The target is a 7-methyl-GTP pyrophosphatase from Bdellovibrionales: MRKQLILASTSKYRQELLHRLNVPFTAMAPLFDEEKHKDPSLAPRALAEKLAFLKAQSLKGEGKVVIGGDQLVSFEGRIIGKSHTTERAVEQLMAMQGKIHELVTAICVFDGDQAIPYTDITRMHMKKMTIEQAQRYVELDQATDCAGSYKIEKHGISLFDKIESEDFTAIQGLPLIALRKILENHLP

The starting design is a 64-residue minibinder: MVIEIVLPRSSFDLEKEDEYSVYLVAYRRARAEARRRGAAGARFLSFYFEWDYDNVTFRFFLEQ

Co-folded model of the target and the binder:
């Protein structure tokens, strides 16, 4: 009984992460309009879980194991989106400096019609910094195209005093430890 | 432990609600049922759901 593993994502980052588990898979775009389902009244965790669920559900089927995922930055109960400009990126960092924000990384795996949800919460302890330090960082990494205005895989690690994580791959976009455990039970 | 929740199809306006919204209703009821069974702290591991003409049925699988 051979099941087809599908990653319901066009993200190159998620594809690269999943390759680390050394399992064959196909990456496919989810069959739904994500923008229509972004509900600003939802708490960050609920929205990430909703989007992960809907992405996986859109491609589910018999003989398929489908991974959906979504990641949001949560700060003081609000979703932090892309800043889009240098000025807004600096403002975003200055709002978060010296405080804790969360990376919410949700997955949902559909094995046929069975759904297996999992959510990782990583607590990010940002250092105190001056506006000049924030400006220098944003210029260095051009961090206007990512939520939170930092790129942990580039120089963004320099902004943190502490990261509380059980699985650092969740920070990168997929919680591979949890995903490996799920797939061991669903891809014999 | 398995908890079954049956919700009437008529309880939902599926032109305005997605299946995640339906799941949340079922999940809240399943958590309440887990509490009644003395399993309030049990972790929900997975679920299955199926529509029929009158209802949607959710089956939640919990860690004991």
């Amino acid at each position: 009984m051979r099941k087809q593993l599908i990653l319901a994502s066009t993200s190159k980052y998620r594809q690269e992460l999943l390759h680390r588990l050394n399992v064959p898979f196909t990456a496919m775009a989810p069959l739904f309009d994500e923008e229509k389902h972004k509900d600003p009244s939802l708490a960050p965790r609920a929205l990430a879980e909703k989007l992960a669920f809907l992405k996986a559900q859109s491609l589910k089927g018999e003989g398929k194991v489908v991974i959906g995922g979504d990641q949001l930055v949560s700060f003081e109960g609000r979703i932090i989106g892309k800043s889009h400009t240098t000025e807004r990126a600096v403002e975003q960092l200055m709002a978060m400096q010296g405080k804790i924000h969360e990376l919410v990384t949700a997955i949902c795996v559909f094995d046929g019609d069975q759904a297996i949800p999992y959510t990782d919460i990583t607590r990010m302890h940002m250092k105190k910094m001056t506006i000049e330090q924030a400006q220098r960082y944003v210029e260095l990494d051009q961090a206007t195209d990512c939520a939170g205005s930092y790129k942990i895989e580039k120089h963004g690690i320099s902004l943190f005093d502490k990261i509380e994580s059980e699985d650092f791959t969740a920070i990168q976009g997929l919680p591979l430890i949890a995903l490996r455990k799920i797939l061991e039970n669903h891809l014999p | 432990m398995v908890i079954e929740i049956v919700l009437p199809r008529s309880s939902f306006d599926l032109e305005k609600e997605d299946e995640y919204s339906v799941y949340l209703v079922a999940y809240r009821r399943a958590r309440a049922e887990a509490r009644r069974r003395g399993a309030a702290g049990a972790r929900f591991l997975s679920f299955y759901f199926e529509w029929d003409y009158d209802n949607v049925t959710f089956r939640f699988f919990l860690e004991q």

The site on the target has a helical part (H37, A46, E49, K50, F53, L54 and Q57) and a strand part (F110, Q114, A115, I116 and P117), with L42 and D113 in loops. It offers a mixture of charged, polar and hydrophobic side chains. All structures here are computed, and each effect comes from comparing predicted interfaces, not from measurement. Each design is compared with its parent, the best design up to that point.

The first design changes D to L at position 18 in a binder loop, Y to I at position 20 in the first helix, and L to I at position 45 in the second strand. Basically, these mutations push predicted binding downward. They remove a negative charge and an aromatic ring, but neither the starting binder nor this variant can be placed reliably on the target, so there are no contacts to explain the loss. The starting design remains the parent.

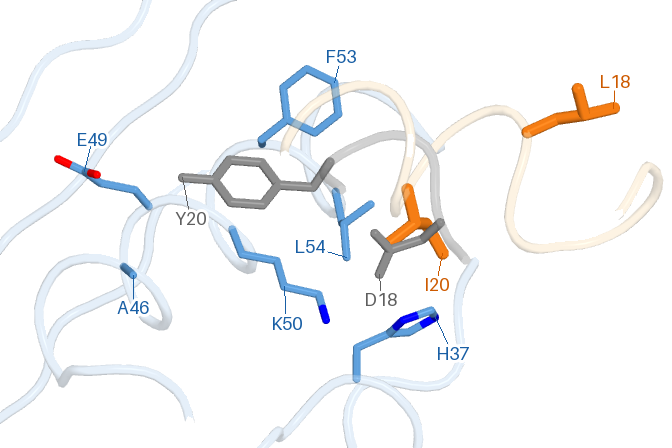
Y to I at position 20 and D to L at position 18, with old side chains in gray, new ones in orange, and target residues including H37, K50 and F53 in blue. The close-ups each come from a single predicted structure, whose polar contacts are dashed; a bond that most other predictions lack is treated as absent in the text.

Changing Y to E at position 48, in the second strand, gives a loss in predicted affinity. Again, neither complex has a trustworthy geometry. Glutamate generally suits a strand less well than tyrosine and brings a negative charge, though either explanation is a guess here. The mutation is dropped.

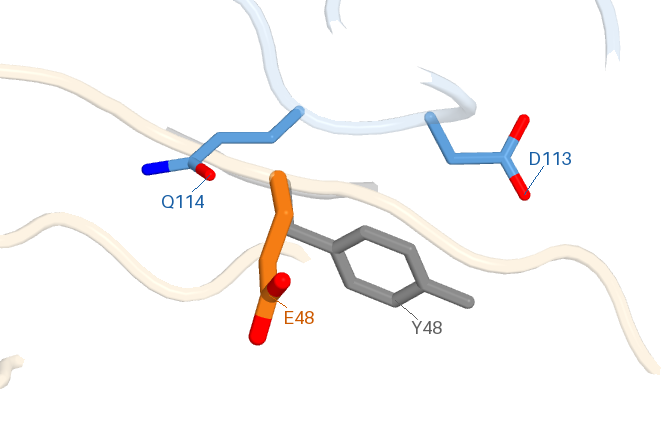
Y to E at position 48, shown with target D113 and Q114.

For binding to the target, Y to F at position 20 is predicted to be beneficial. The binder now settles into a defined position, with F20 in its first helix lying against target E49, K50 and F53. The only chemical difference is the loss of a hydroxyl. My reading is that the target's F53 ring and the aliphatic stems of its E49 and K50 make a surface that suits a plain phenyl ring, while a hydroxyl would shed water there with little in return. This design becomes the parent.

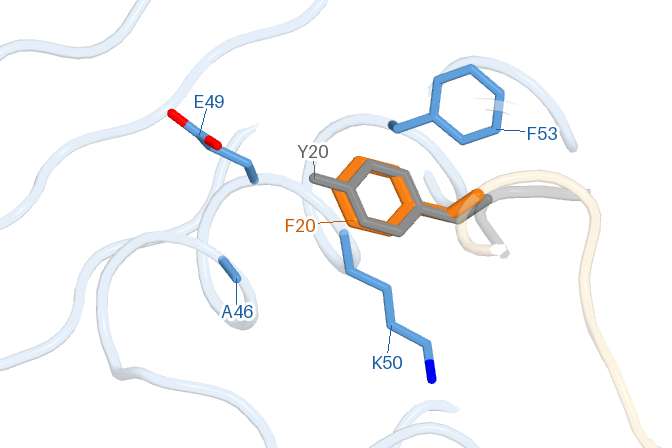
Y to F at position 20, shown with target A46, E49, K50 and F53.

Next come D to F at position 18, F to E at position 20 and F to W at position 49, a combination expected to bind far more loosely than the parent. In the parent, binder D18 rests against target H37 and forms a salt bridge with target K50, while binder F49, in the second strand, meets target F53. The variant has no dependable placement. Losing the salt bridge, putting a charge in place of the ring at 20 and enlarging the ring at 49 could each contribute. None is kept.

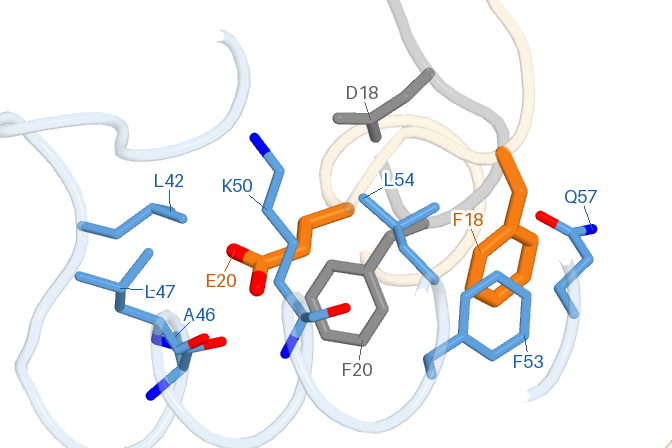
F to E at position 20 and D to F at position 18, laid onto the parent's pose, with target residues including K50, F53 and L54.

Carrying E to H at position 19, F to Q at position 20 and L to F at position 45, the binder is predicted to bind far worse than the parent. Binder E19, in the first helix, hydrogen bonds to target Q57 in the parent, and binder L45 only grazes target I116 and P117. With the mutations, the docking becomes uncertain. I suspect glutamine is a poor substitute for the phenyl ring at 20, but the other changes may share the blame. The parent stays.

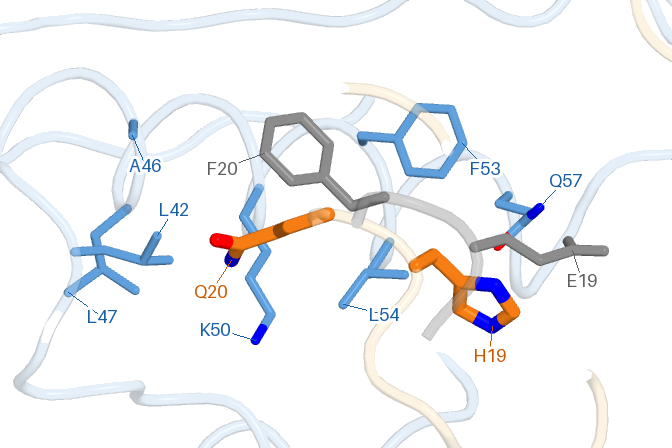
F to Q at position 20 and E to H at position 19, overlaid on the parent's pose, with target residues including K50, F53 and Q57.

The mutant with K to E at position 16, A to L at position 34, S to A at position 46 and Y to N at position 48 is classed as strongly affinity-reducing in the prediction, and is set aside. In the parent, binder K16 in a loop and A34 in the helix make no lasting contact with the target. On the second strand, S46 hydrogen bonds to target Q114 and sits against target Q114 and I116, while Y48 brushes target D113 and Q114. The variant loses its defined placement. Removing the serine hydroxyl is a plausible cause, although changes away from the interface could also disturb the binder's fold.

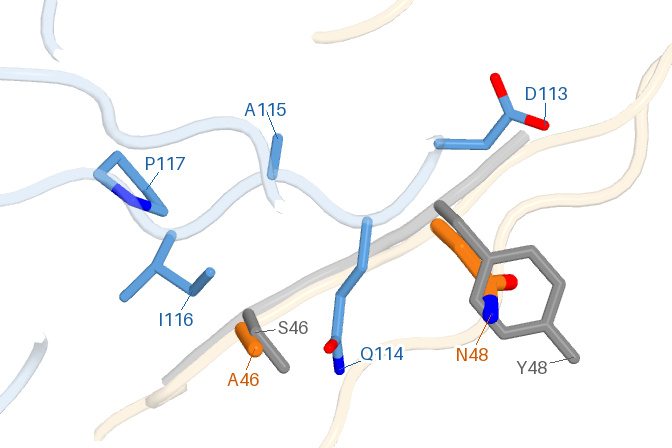
S to A at position 46 and Y to N at position 48, shown with target D113 through P117.

Taken together, E to D at position 19, F to Y at position 20, V to L at position 22 and V to L at position 56 push predicted binding sharply downward. No reliable complex remains. Neither valine, in the helix and third strand respectively, engages the target in the parent, whereas position 19 reaches target Q57 and position 20 lies on target E49, K50 and F53. The restored hydroxyl at 20 is the natural suspect, since tyrosine has already fared worse there in a direct comparison. The parent is unchanged.

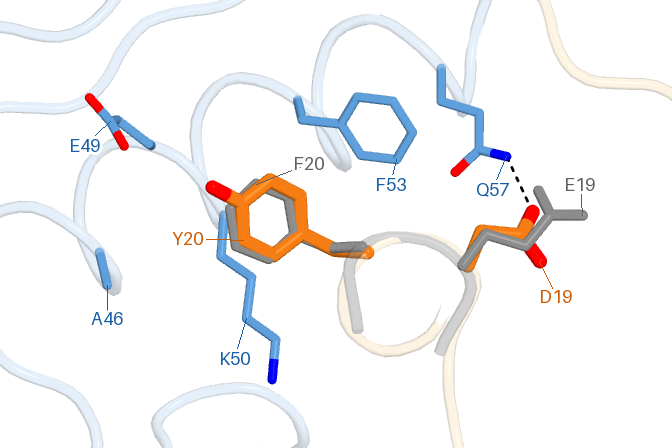
F to Y at position 20 and E to D at position 19, with target residues including E49, K50, F53 and Q57.

The variant with F to W at position 20, F to L at position 47 and F to A at position 49 shows a large loss in computed affinity. In the parent, all of these phenylalanines converge on target F53. Binder F47 also lies against target A115 and P117, and its backbone hydrogen bonds to that of A115, tying the binder's second strand to the target's strand. The variant cannot be docked with confidence. Enlarging one ring and removing the others probably spoils the fit around target F53, and the design is discarded.

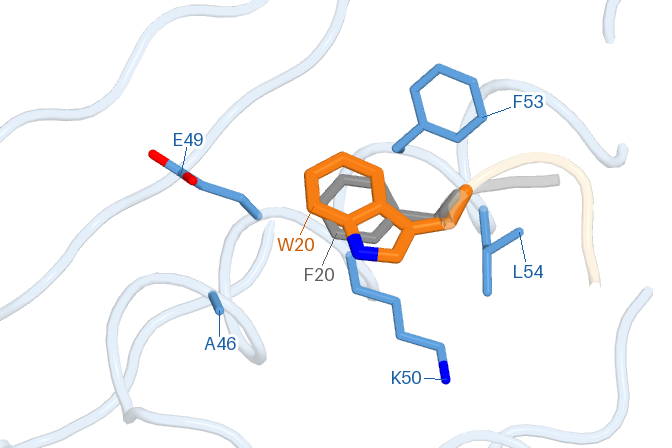
F to W at position 20, shown with target A46, E49, K50, F53 and L54.

For modelled binding, the combination of E to D at position 19, S to D at position 21 and Y to R at position 48 is highly beneficial. The shorter D19 keeps the hydrogen bond to target Q57 and now also nestles against that residue and target F53. Position 21, in the helix, goes from no sustained contact to a salt bridge with target K50. R48 lies against target Q114, which the tyrosine only skimmed, and the unchanged binder D18 gains contact with target L54.

Another acid beside the target's lysine makes electrostatic sense, as does a positive side chain near target D113, but no mutation is tested alone. D19 also appears in an earlier losing design, a reminder that a poor combination need not condemn each of its parts. All three mutations pass into the new parent.

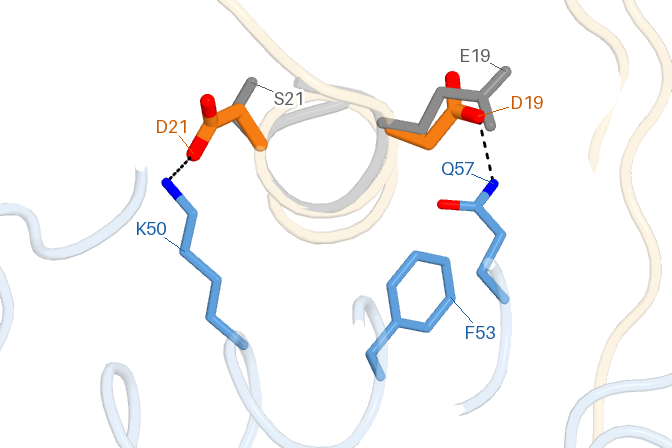
E to D at position 19 and S to D at position 21, shown with target K50, F53 and Q57.

Now take D to P at position 21, F to Y at position 47, R to M at position 48 and F to R at position 49: binding is expected to be much looser than the parent's. The binder's position on the target is no longer clear. Proline cannot make the salt bridge to target K50 and may distort the helix, and arginine at 49 puts a charge where a ring meets target F53. The parent's contacts from 47 and 48 to the target strand are also at stake, so the cause cannot be narrowed down. The parent is retained.

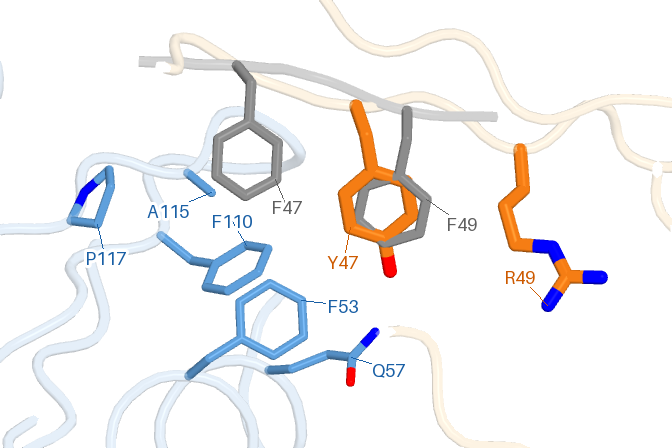
F to Y at position 47 and F to R at position 49, laid onto the parent's pose, with target F53, Q57, F110, A115 and P117.

With F to L at position 44, F to Y at position 47, F to Y at position 49 and Y to G at position 53, the binder is predicted to bind better than the parent. L44, in a loop, reaches target P117, where the phenylalanine had no persistent contact. Y47 preserves the packing against target F53, A115 and P117, along with the backbone hydrogen bond. Y49 stays on target F53 and adds contact with target F110 and a hydrogen bond to target Q57. The binder's own position 53, in a loop, has no regular contact before or after.

The new contacts point to 44 and 49, though neither is isolated. A hydroxyl plausibly suits 49 because a polar partner is within reach, whereas none is seen for position 20. This design becomes the parent.

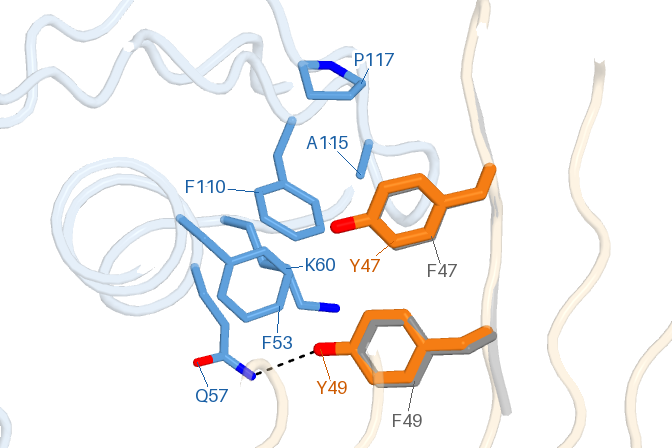
F to Y at positions 47 and 49, with target residues including F53, Q57, F110 and P117.

The single mutation Y to Q at position 47 falls among the strongly affinity-reducing predictions. The parent's ring spans target F53, A115 and P117, and without it there is no convincing docked arrangement. Glutamine could in principle make the same backbone hydrogen bond, so I infer that side-chain packing is what matters. Both phenylalanine and tyrosine can supply it, and Y47 stays.

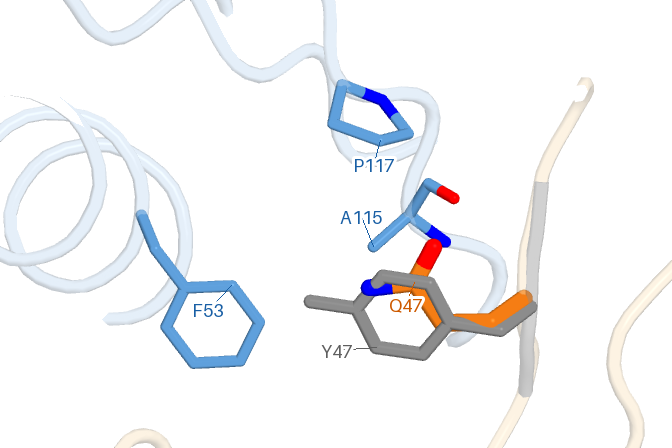
Y to Q at position 47, shown with target F53, A115 and P117.

Together, F to Y at position 20, L to A at position 24 and R to N at position 48 move predicted binding downward. Here the complex stays well defined. Y20 still lies on target E49, K50 and F53, and N48 both contacts and hydrogen bonds to target Q114, as R48 does in the current parent. A24, in the helix, loses a glancing contact with target L42. These small differences do not readily explain the result, although it agrees with the earlier preference for phenylalanine at 20. None of the mutations is kept.

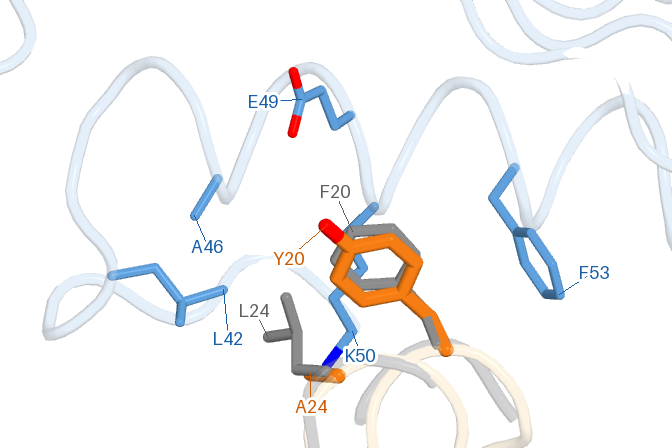
F to Y at position 20 and L to A at position 24, with target L42, A46, E49, K50 and F53.

Changing D to Y at position 19 gives a large loss in predicted affinity. The parent's aspartate sits against target F53 and hydrogen bonds to target Q57, while the tyrosine variant has no secure placement. Target F53 evidently does not welcome a ring from every direction. This position probably has room for a compact polar side chain but not for tyrosine, and the lost charge may matter too. D19 is retained.

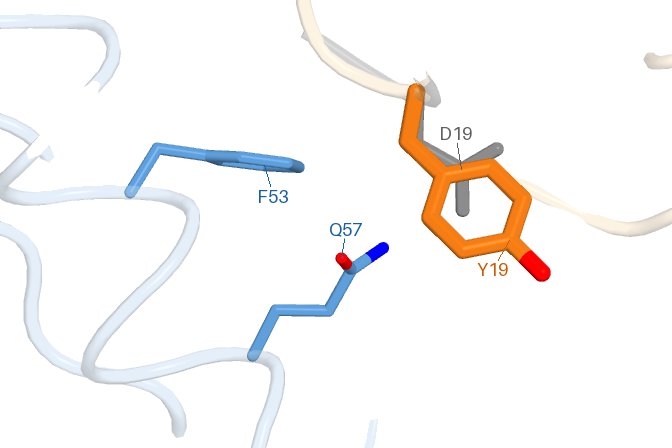
D to Y at position 19, shown with target F53 and Q57.

For binding to the target, D to Y at position 18, L to F at position 44, L to Y at position 45 and Y to V at position 49 are predicted to be very harmful. The docking again becomes unreliable. In the parent, D18 touches target H37 and L54 and pairs with target K50, L44 meets target P117, and L45 grazes target I116 and P117. Tyrosine at 18 cannot form the salt bridge, and valine at 49 is probably too short to reach target F53 and F110 and has no hydroxyl for target Q57. The individual costs are unknown, and the parent stands.

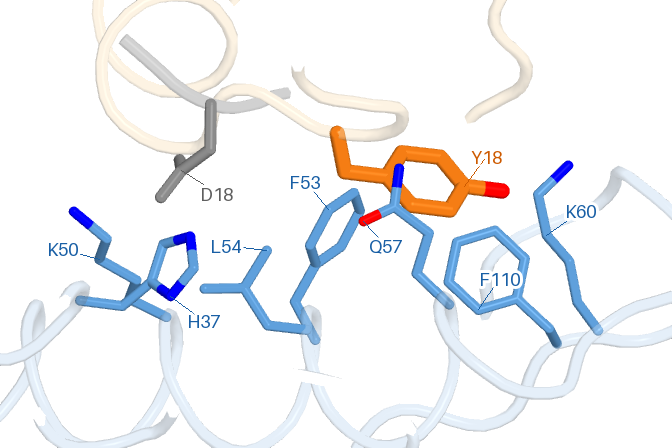
D to Y at position 18, overlaid on the parent's pose, with target residues including H37, K50 and L54.

The best design overall is that parent, which differs from the start by carrying D19, F20, D21, L44, Y47, R48, Y49 and G53. It is predicted to bind far better than the starting design, with a confidently modelled interface.

Its sequence is: MVIEIVLPRSSFDLEKEDDFDVYLVAYRRARAEARRRGAAGARLLSYRYEWDGDNVTFRFFLEQ

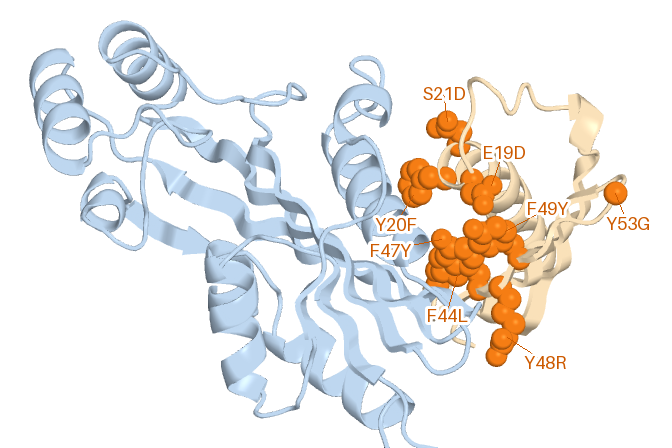
The whole final complex, with the target in pale blue, the binder in pale orange and the side chains that differ from the start as orange spheres.

What the predictions favor against this target is a cluster of aromatic rings around its F53, supplied by binder positions 20, 47 and 49. Phenylalanine is preferred at 20, either phenylalanine or tyrosine serves at 47, and tyrosine at 49 can also reach target F110 and Q57. Beside the cluster they favor short acidic side chains, with binder D18 and D21 pairing with target K50 and binder D19 hydrogen bonding to target Q57. Along the target strand, the favored design has a backbone hydrogen bond from position 47 to target A115, polar residues at 46 and 48 against target Q114, and leucine at 44 on target P117.

Single mutations argue against tyrosine at 19 or 20, glutamine at 47 and, in the starting background, glutamate at 48. With less certainty, because the mutations come in groups, the predictions also disfavor replacing or enlarging the phenyl ring at 20, removing the ring at 49, losing the serine at 46, and giving up the acids that face target K50.